# Minibinder mutations against a gammaproteobacterial cytoplasmic protein

Target, a cytoplasmic protein from Gammaproteobacteria or one domain of it: MEVIFIKGDGRYGRLCCVPEDASRTETQMPEQGIAPHDMIHYVVEKTLGIGGAFYGQLKAGANISFTLEHNQLSRQIADKTQVWQTESMVEALQSLYWSQDLNFEGFCYLLAQGCEQRGLTVPAVSEHEFRQIIDEITELTRQWQALIQGQSMTLVF

Starting 66-residue minibinder: MSKQEIADRVKRIFLSLSPYRVRRRAWIIALQNDLDDDEISDDLIAKAVSDVRFSLRLLIKYARRS

This is the structural model for those sequences.
Amino acid sequence: MEVIFIKGDGRYGRLCCVPEDASRTETQMPEQGIAPHDMIHYVVEKTLGIGGAFYGQLKAGANISFTLEHNQLSRQIADKTQVWQTESMVEALQSLYWSQDLNFEGFCYLLAQGCEQRGLTVPAVSEHEFRQIIDEITELTRQWQALIQGQSMTLVF
Amino acid sequence: MSKQEIADRVKRIFLSLSPYRVRRRAWIIALQNDLDDDEISDDLIAKAVSDVRFSLRLLIKYARRS
Repeated sequence: MEVIFIKGDGRYGRLCCVPEDASRTETQMPEQGIAPHDMIHYVVEKTLGIGGAFYGQLKAGANISFTLEHNQLSRQIADKTQVWQTESMVEALQSLYWSQDLNFEGFCYLLAQGCEQRGLTVPAVSEHEFRQIIDEITELTRQWQALIQGQSMTLVF
Repeated sequence: MSKQEIADRVKRIFLSLSPYRVRRRAWIIALQNDLDDDEISDDLIAKAVSDVRFSLRLLIKYARRS
């Protein structure tokens, strides 16, 4: 599945997904300077092999939306635990970037607290996997920051 | 940068995404409850807002720790 991130006019870009066997879907996404929230989802889900979260649903042909406008397909494909665990990981990573402190112990703390609050098991993320995720987000941030309005990045999920 | 300056930065950036985060939370909560699009209530939105506020408090608490 092609995942296309399109630079906007400084407030909102676009995210477009082109699955192999289903219609393309697209929506607006916020811009904040670093890699967008849904680009961080891409790195986490691909690196950790997570199939039941955001991009797993879109690859199966679900429609993308910022409001919940899902068909029955999303409910069949989504893993209720993986969806929350992934969101908790992405928020922890965003916080580390905003704090300019990319440390593994901080990631583990934030993830564990987020999962505990939501009644979830804490996913096992190794320091090696964390480092892979950070290295990729850092590189994608560099590429994203280099784009001007109307330019895009294409990733494969 | 001081821990308070870091916490203020995290708060400012997190809040700039609040409408987007609330919508993402509402989407997740609806999936948890097997709800269709037309079943999204004010109560579900209130739960989404409450969870976003938890995340904000957690991130600020972490940014302030020594």

The largely helical target site offered aromatic surfaces (Trp84, Trp98), acidic groups (Asp38, Glu87, Glu91) and basic groups (Arg75, Lys80, Arg118). The binder met it with two helices and their connecting loop. All structures and binding effects described here were computed, not measured.

Each round mutated the best design so far, called the parent. Mutated residues belong to the binder, and their contact partners to the target.

## Round 1: isoleucine in place of Val10, asparagine in place of Arg23

In the first helix, Val10 lay against target Trp98 and Arg23 against Phe66. The variant was predicted to bind far worse than the parent. It could not be placed reliably on the target. Asparagine may have been too short to reach Phe66, but the mutations could not be judged separately.

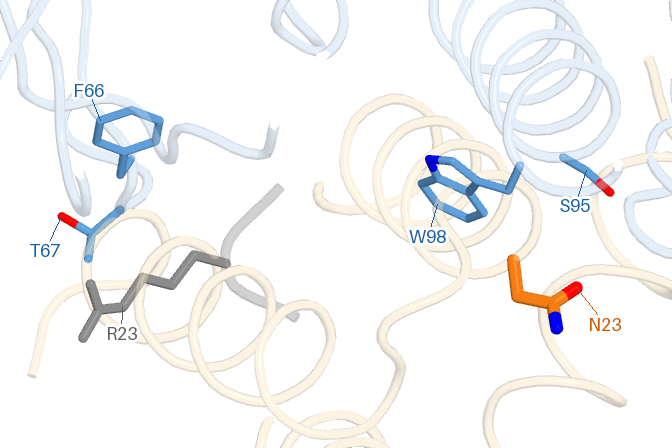
Asparagine in place of Arg23, overlaid on the parent's pose near Phe66 and Trp98, with the old side chain gray, the new orange and target residues blue. Here and below, any dashes link polar atoms that lie close in one sampled model; the text goes by what most predictions agree on, which may be fewer bonds.

## Round 2: methionine in place of Ile13, arginine in place of Asp51

Ile13 touched target Trp98, while Asp51, in the second helix, touched Trp84 and formed a salt bridge with Arg118. Predicted binding was greatly impaired, and no dependable pose emerged. A positive charge facing Arg118 plausibly turned attraction into repulsion, although methionine may also have contributed.

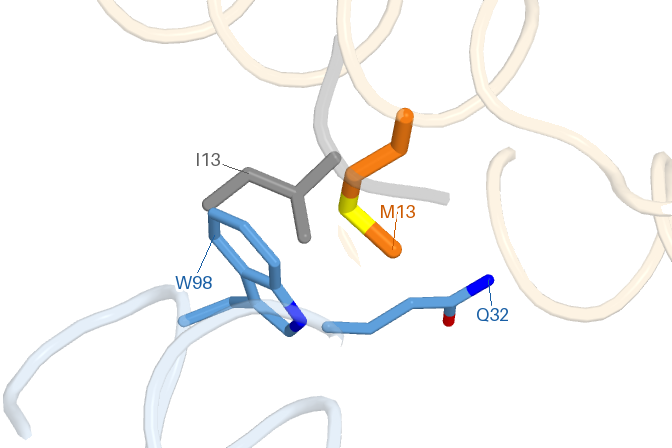
Methionine in place of Ile13, with target Gln32 and Trp98.

## Round 3: asparagine in place of Arg24, arginine in place of Ile40

Arg24 formed salt bridges with target Asp38 and Glu87, hydrogen-bonded to His41 and touched target Phe54. Ile40, in the loop, met Leu68. Modelled in complex, the variant seemed a much weaker binder. Asn24 only grazed the target, and Arg40 made no lasting contact. A short, neutral amide probably could not replace arginine's reach into this acidic patch.

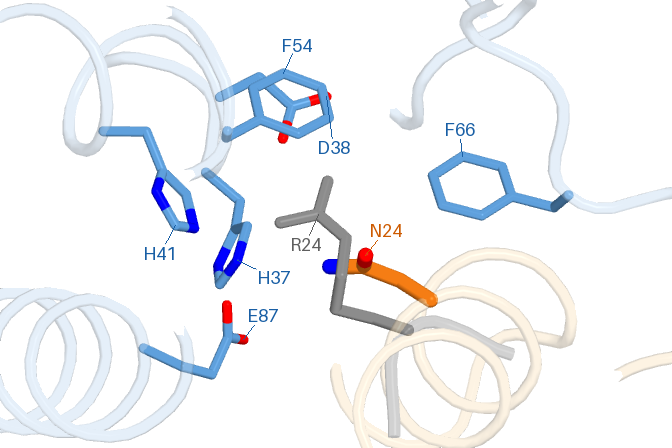
Asparagine in place of Arg24, with target Asp38, His41, Phe54 and Glu87.

## Round 4: valine in place of Ala30, serine in place of Asp51

Ala30, in the first helix, only brushed target Leu68, whereas Asp51 engaged Trp84 and Arg118. The variant was a far worse binder than the parent in the prediction. Val30 grazed Arg75, Ser51 scarcely reached Trp84, and the binder's Val10 and Phe14 left Trp98. Losing the salt bridge to Arg118 was one likely cost.

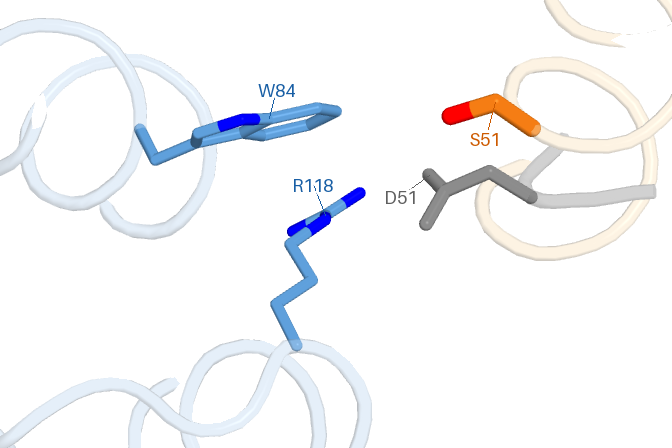
Serine in place of Asp51, with target Trp84 and Arg118.

## Round 5: asparagine in place of Gln32, leucine in place of Ser55

Gln32, ending the first helix, hydrogen-bonded with target Lys80 and touched Trp84. Ser55, in the second, hydrogen-bonded to Glu91 and Arg118. Computed binding was impaired. Asn32 and Leu55 merely rested against Lys80 and Glu91, respectively. Shortening the amide and removing the hydroxyl probably left these polar partners less well satisfied.

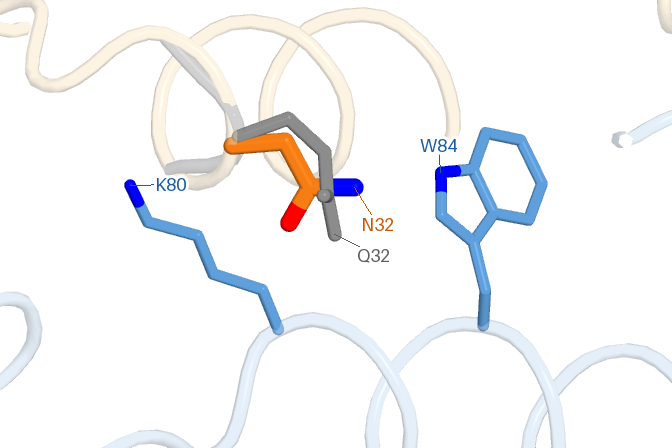
Asparagine in place of Gln32, with target Lys80 and Trp84.

## Round 6: leucine in place of Ile6, serine in place of Arg23

Ile6, early in the first helix, touched target Ser99, and Arg23 touched Phe66. The modelled variant appeared to bind much more weakly and had no reliable pose. As in round 1, Arg23 had been shortened, hinting that its length mattered, though neither round isolated it.

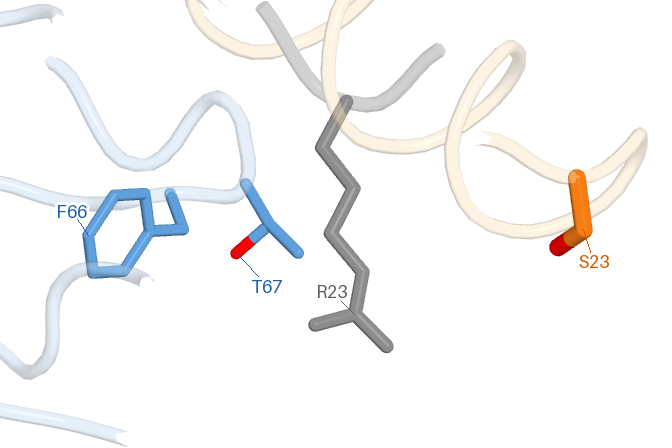
Serine in place of Arg23, overlaid on the parent's pose, with target Phe66 and Thr67.

## Round 7: tyrosine in place of Arg25, proline in place of Leu58

Arg25 lay on target Trp84 and paired with Glu87 and Glu91, despite the nearby positive charge of Arg118. Leu58 contacted Leu110 and Gln113. The variant was predicted to be a far poorer binder, and its placement was uncertain. Tyrosine lacked the charge to pair with the glutamates, and proline probably distorted the second helix; either could have sufficed.

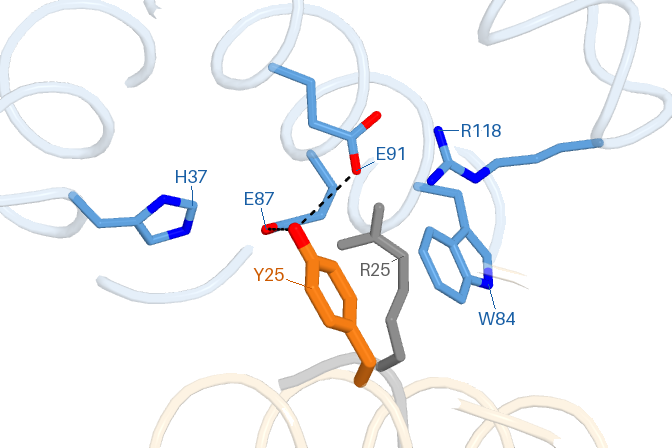
Tyrosine in place of Arg25, with target Trp84, Glu87, Glu91 and Arg118.

## Round 8: glutamate in place of Asp51, isoleucine in place of Leu59

Asp51 engaged target Trp84 and Arg118, and Leu59, further along the second helix, contacted Ser95 and Leu110. Predicted binding fell sharply. Glu51 preserved aspartate's contacts, but Ile59 lost Leu110, and the binder's Gln32 loosened from Lys80. Side-chain shape may have mattered even with charge conserved, although these changes did not clearly explain so large a drop.

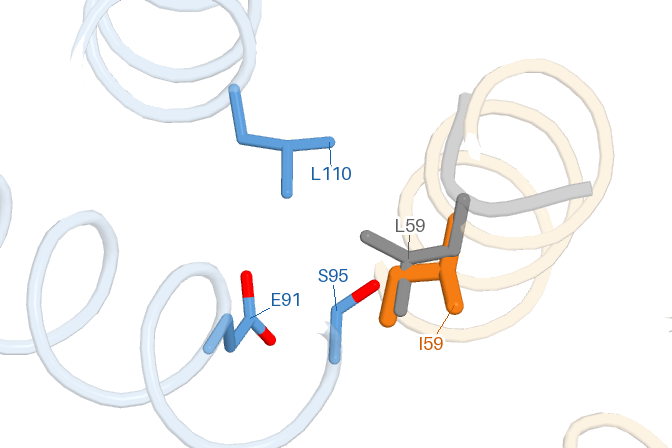
Isoleucine in place of Leu59, with target Glu91, Ser95 and Leu110.

## Round 9: alanine in place of Ser16, isoleucine in place of Leu31

In the first helix, Ser16 had no steady partner, while Leu31 sat against target Ser74, Arg75 and Ala78. In the model, the variant seemed a weaker binder. Ala16 remained unengaged, Ile31 lost Ala78, and the binder's Gln32 traded its hydrogen bond to the Lys80 backbone for one to Trp84. Isoleucine, branching nearer the backbone, may have fitted less well.

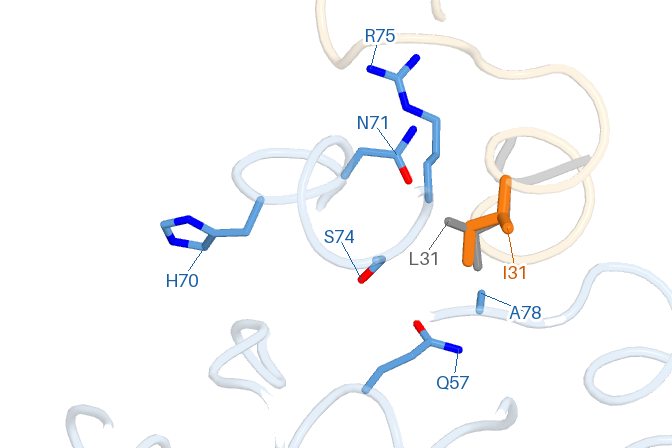
Isoleucine in place of Leu31, with target Ser74, Arg75 and Ala78.

## Round 10: glutamine in place of Leu17, tryptophan in place of Phe54

Leu17, in the first helix, touched target Pro30 and Gln32. The binder's Phe54, in the second, lay over Gly114 and Gln117. The variant was a better predicted binder and became the parent. Gln17 retained only Pro30, while Trp54 added contact with Gln113 and a hydrogen bond to Gln117. The binder's Arg65 also gained a salt bridge with Asp101. The larger ring may have suited the surface left open by glycine, but its contribution was not isolated.

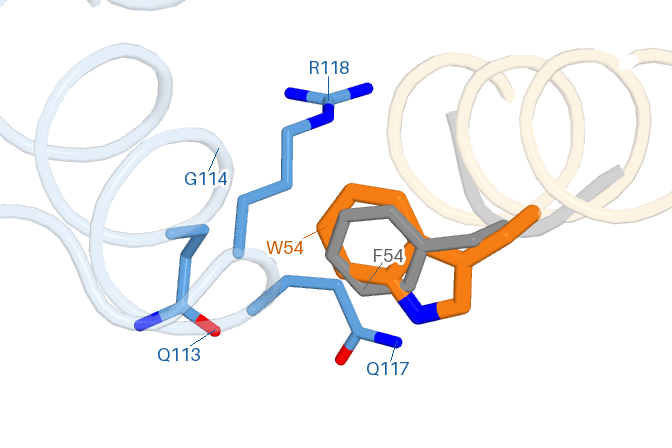
Tryptophan in place of Phe54, with target Gln113, Gly114 and Gln117.

## Round 11: tyrosine in place of both Asp34 and Asp51

Asp34, in the loop, touched target Arg75 and paired with Lys80; Asp51 still engaged Trp84 and Arg118. Computed binding was severely impaired, with no trustworthy pose. Bulky neutral rings were probably poor substitutes for small acids facing basic residues.

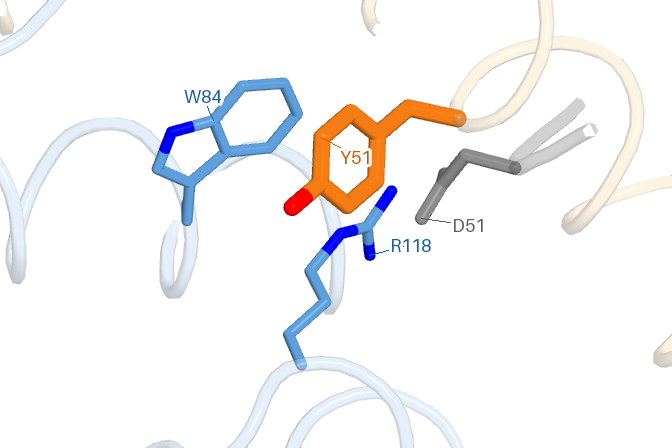
Tyrosine in place of Asp51, with target Trp84 and Arg118.

## Round 12: glutamate in place of Phe14, methionine in place of Arg65

Phe14 rested on target Trp98, and Arg65, late in the second helix, paired with Asp101. The modelled variant seemed a far weaker binder. Glu14 still touched Trp98, but Met65 had no stable partner. A carboxylate against an aromatic surface and the lost salt bridge could both have been costly.

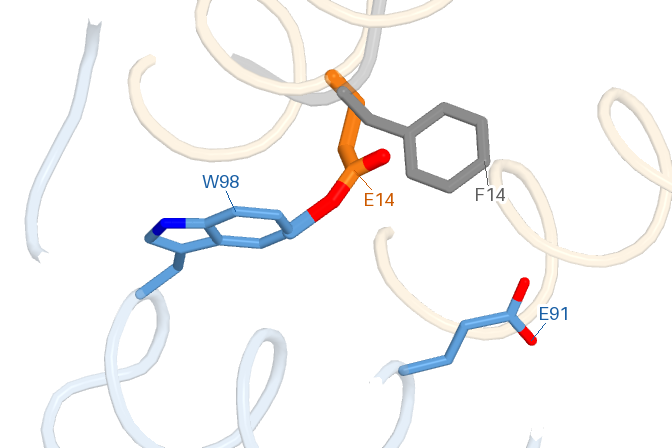
Glutamate in place of Phe14, with target Glu91 and Trp98.

## Round 13: asparagine in place of Asp51, phenylalanine in place of Leu59

Asp51 met target Trp84 and Arg118, and Leu59 met Ser95 and Leu110. The variant was expected to bind worse than the parent. Asn51 hydrogen-bonded to Gln117 and Arg118, while the binder's Trp54 lost its bond to Gln117. Phe59 kept leucine's partners and added Glu91. Neutral hydrogen bonds may have only partly replaced the salt bridge, or the ring may have crowded the site.

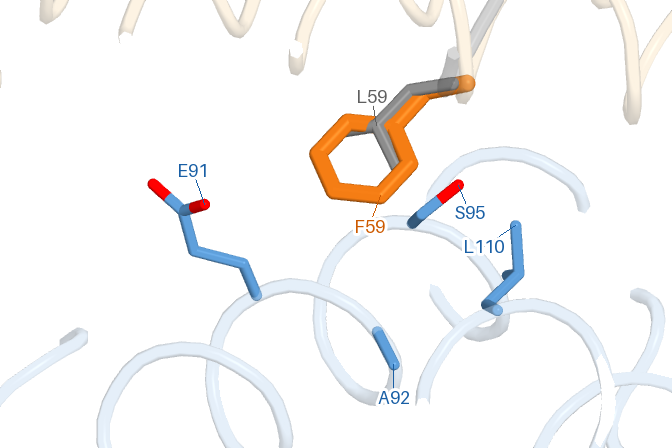
Phenylalanine in place of Leu59, with target Glu91, Ser95 and Leu110.

## Round 14: lysine in place of Ile6, phenylalanine in place of Tyr20

Ile6 touched target Ser99. Tyr20, midway along the first helix, contacted Pro30, His37 and Phe66 and hydrogen-bonded to Asp38. Predicted binding improved, and the variant became the parent. Lys6 kept Ser99, while Phe20 retained only Pro30 and His37. Elsewhere, the binder's Met1 reached Ser99 and Trp27 settled against His70, but Arg24 lost His41 and Glu87. These mixed changes did not readily explain the gain.

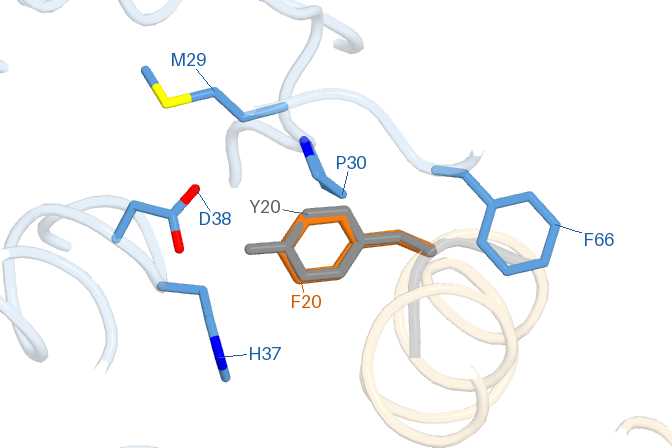
Phenylalanine in place of Tyr20, with target Pro30, His37, Asp38 and Phe66.

## Round 15: asparagine in place of Ile28, alanine in place of Asp37

Ile28, in the first helix, contacted target Val83, Trp84 and Glu87. Asp37, in the loop, touched His70 and the like-charged Glu69. Modelled binding seemed little different, and the parent was kept. Asn28 retained Val83 and Trp84, and Ala37 retained Glu69. Relief of charge repulsion may have offset the lost contacts.

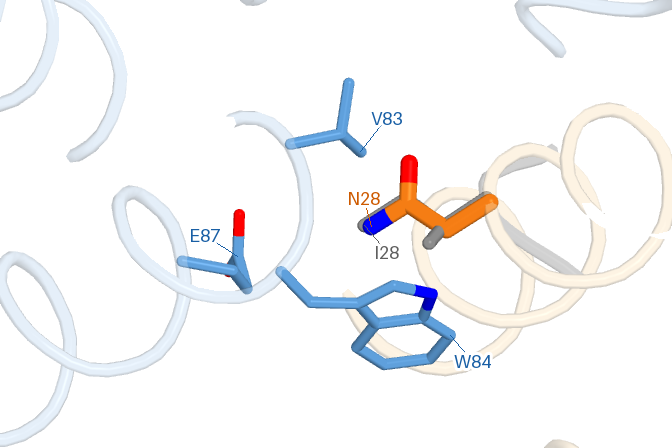
Asparagine in place of Ile28, with target Val83, Trp84 and Glu87.

## Round 16: glutamine in place of Ile28, phenylalanine in place of Trp54

Ile28 had the same partners, and Trp54 covered target Gly114 and Gln117. The variant was predicted to bind about as well as the parent, which was retained. Gln28 kept isoleucine's contacts and hydrogen-bonded to Glu87, while the restored Phe54 touched Gln117 and Arg118. Either tryptophan was dispensable here or glutamine compensated for its loss.

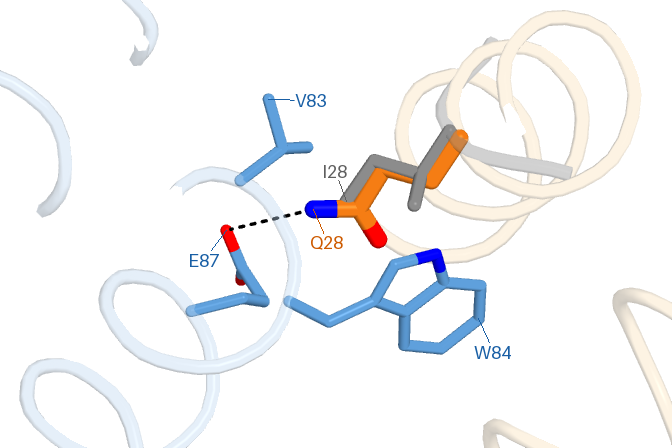
Glutamine in place of Ile28, with target Val83, Trp84 and Glu87.

## Final design and target preferences

The best design came from round 14. It carried Lys6, Gln17, Phe20 and Trp54, had a confidently modelled interface and was predicted to bind better than the starting design.

Final sequence: MSKQEKADRVKRIFLSQSPFRVRRRAWIIALQNDLDDDEISDDLIAKAVSDVRWSLRLLIKYARRS

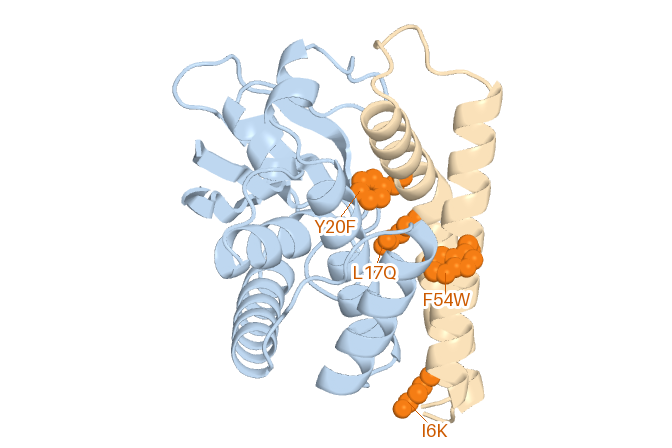
The final complex, with the target pale blue, the binder pale orange and side chains differing from the start as orange spheres.

Because mutations came in pairs, preferences at single positions remained inferences. The predictions favored a charge-matched core: binder Arg24 facing target Asp38, Arg25 facing Glu87 and Glu91, Asp34 facing Lys80, and Asp51 facing Arg118. Every variant replacing Asp51 fared worse, even with glutamate. Hydrogen bonding from binder Gln32 to Lys80, and from Ser55 to Glu91 and Arg118, also appeared worth keeping.

Around this core, the models favored nonpolar binder residues at positions 10, 13 and 14 against target Trp98, leucine at 31 near Ala78, and leucines at 58 and 59 against Leu110. Aromatic rings suited position 20, by Pro30 and His37, and position 54, by Gln117. Binder positions 6, 17 and 28 accepted polar side chains. The predictions argued against removing the core charges, shortening Arg23, exchanging interface leucines for isoleucine, placing an acid against Trp98, or putting proline within a helix.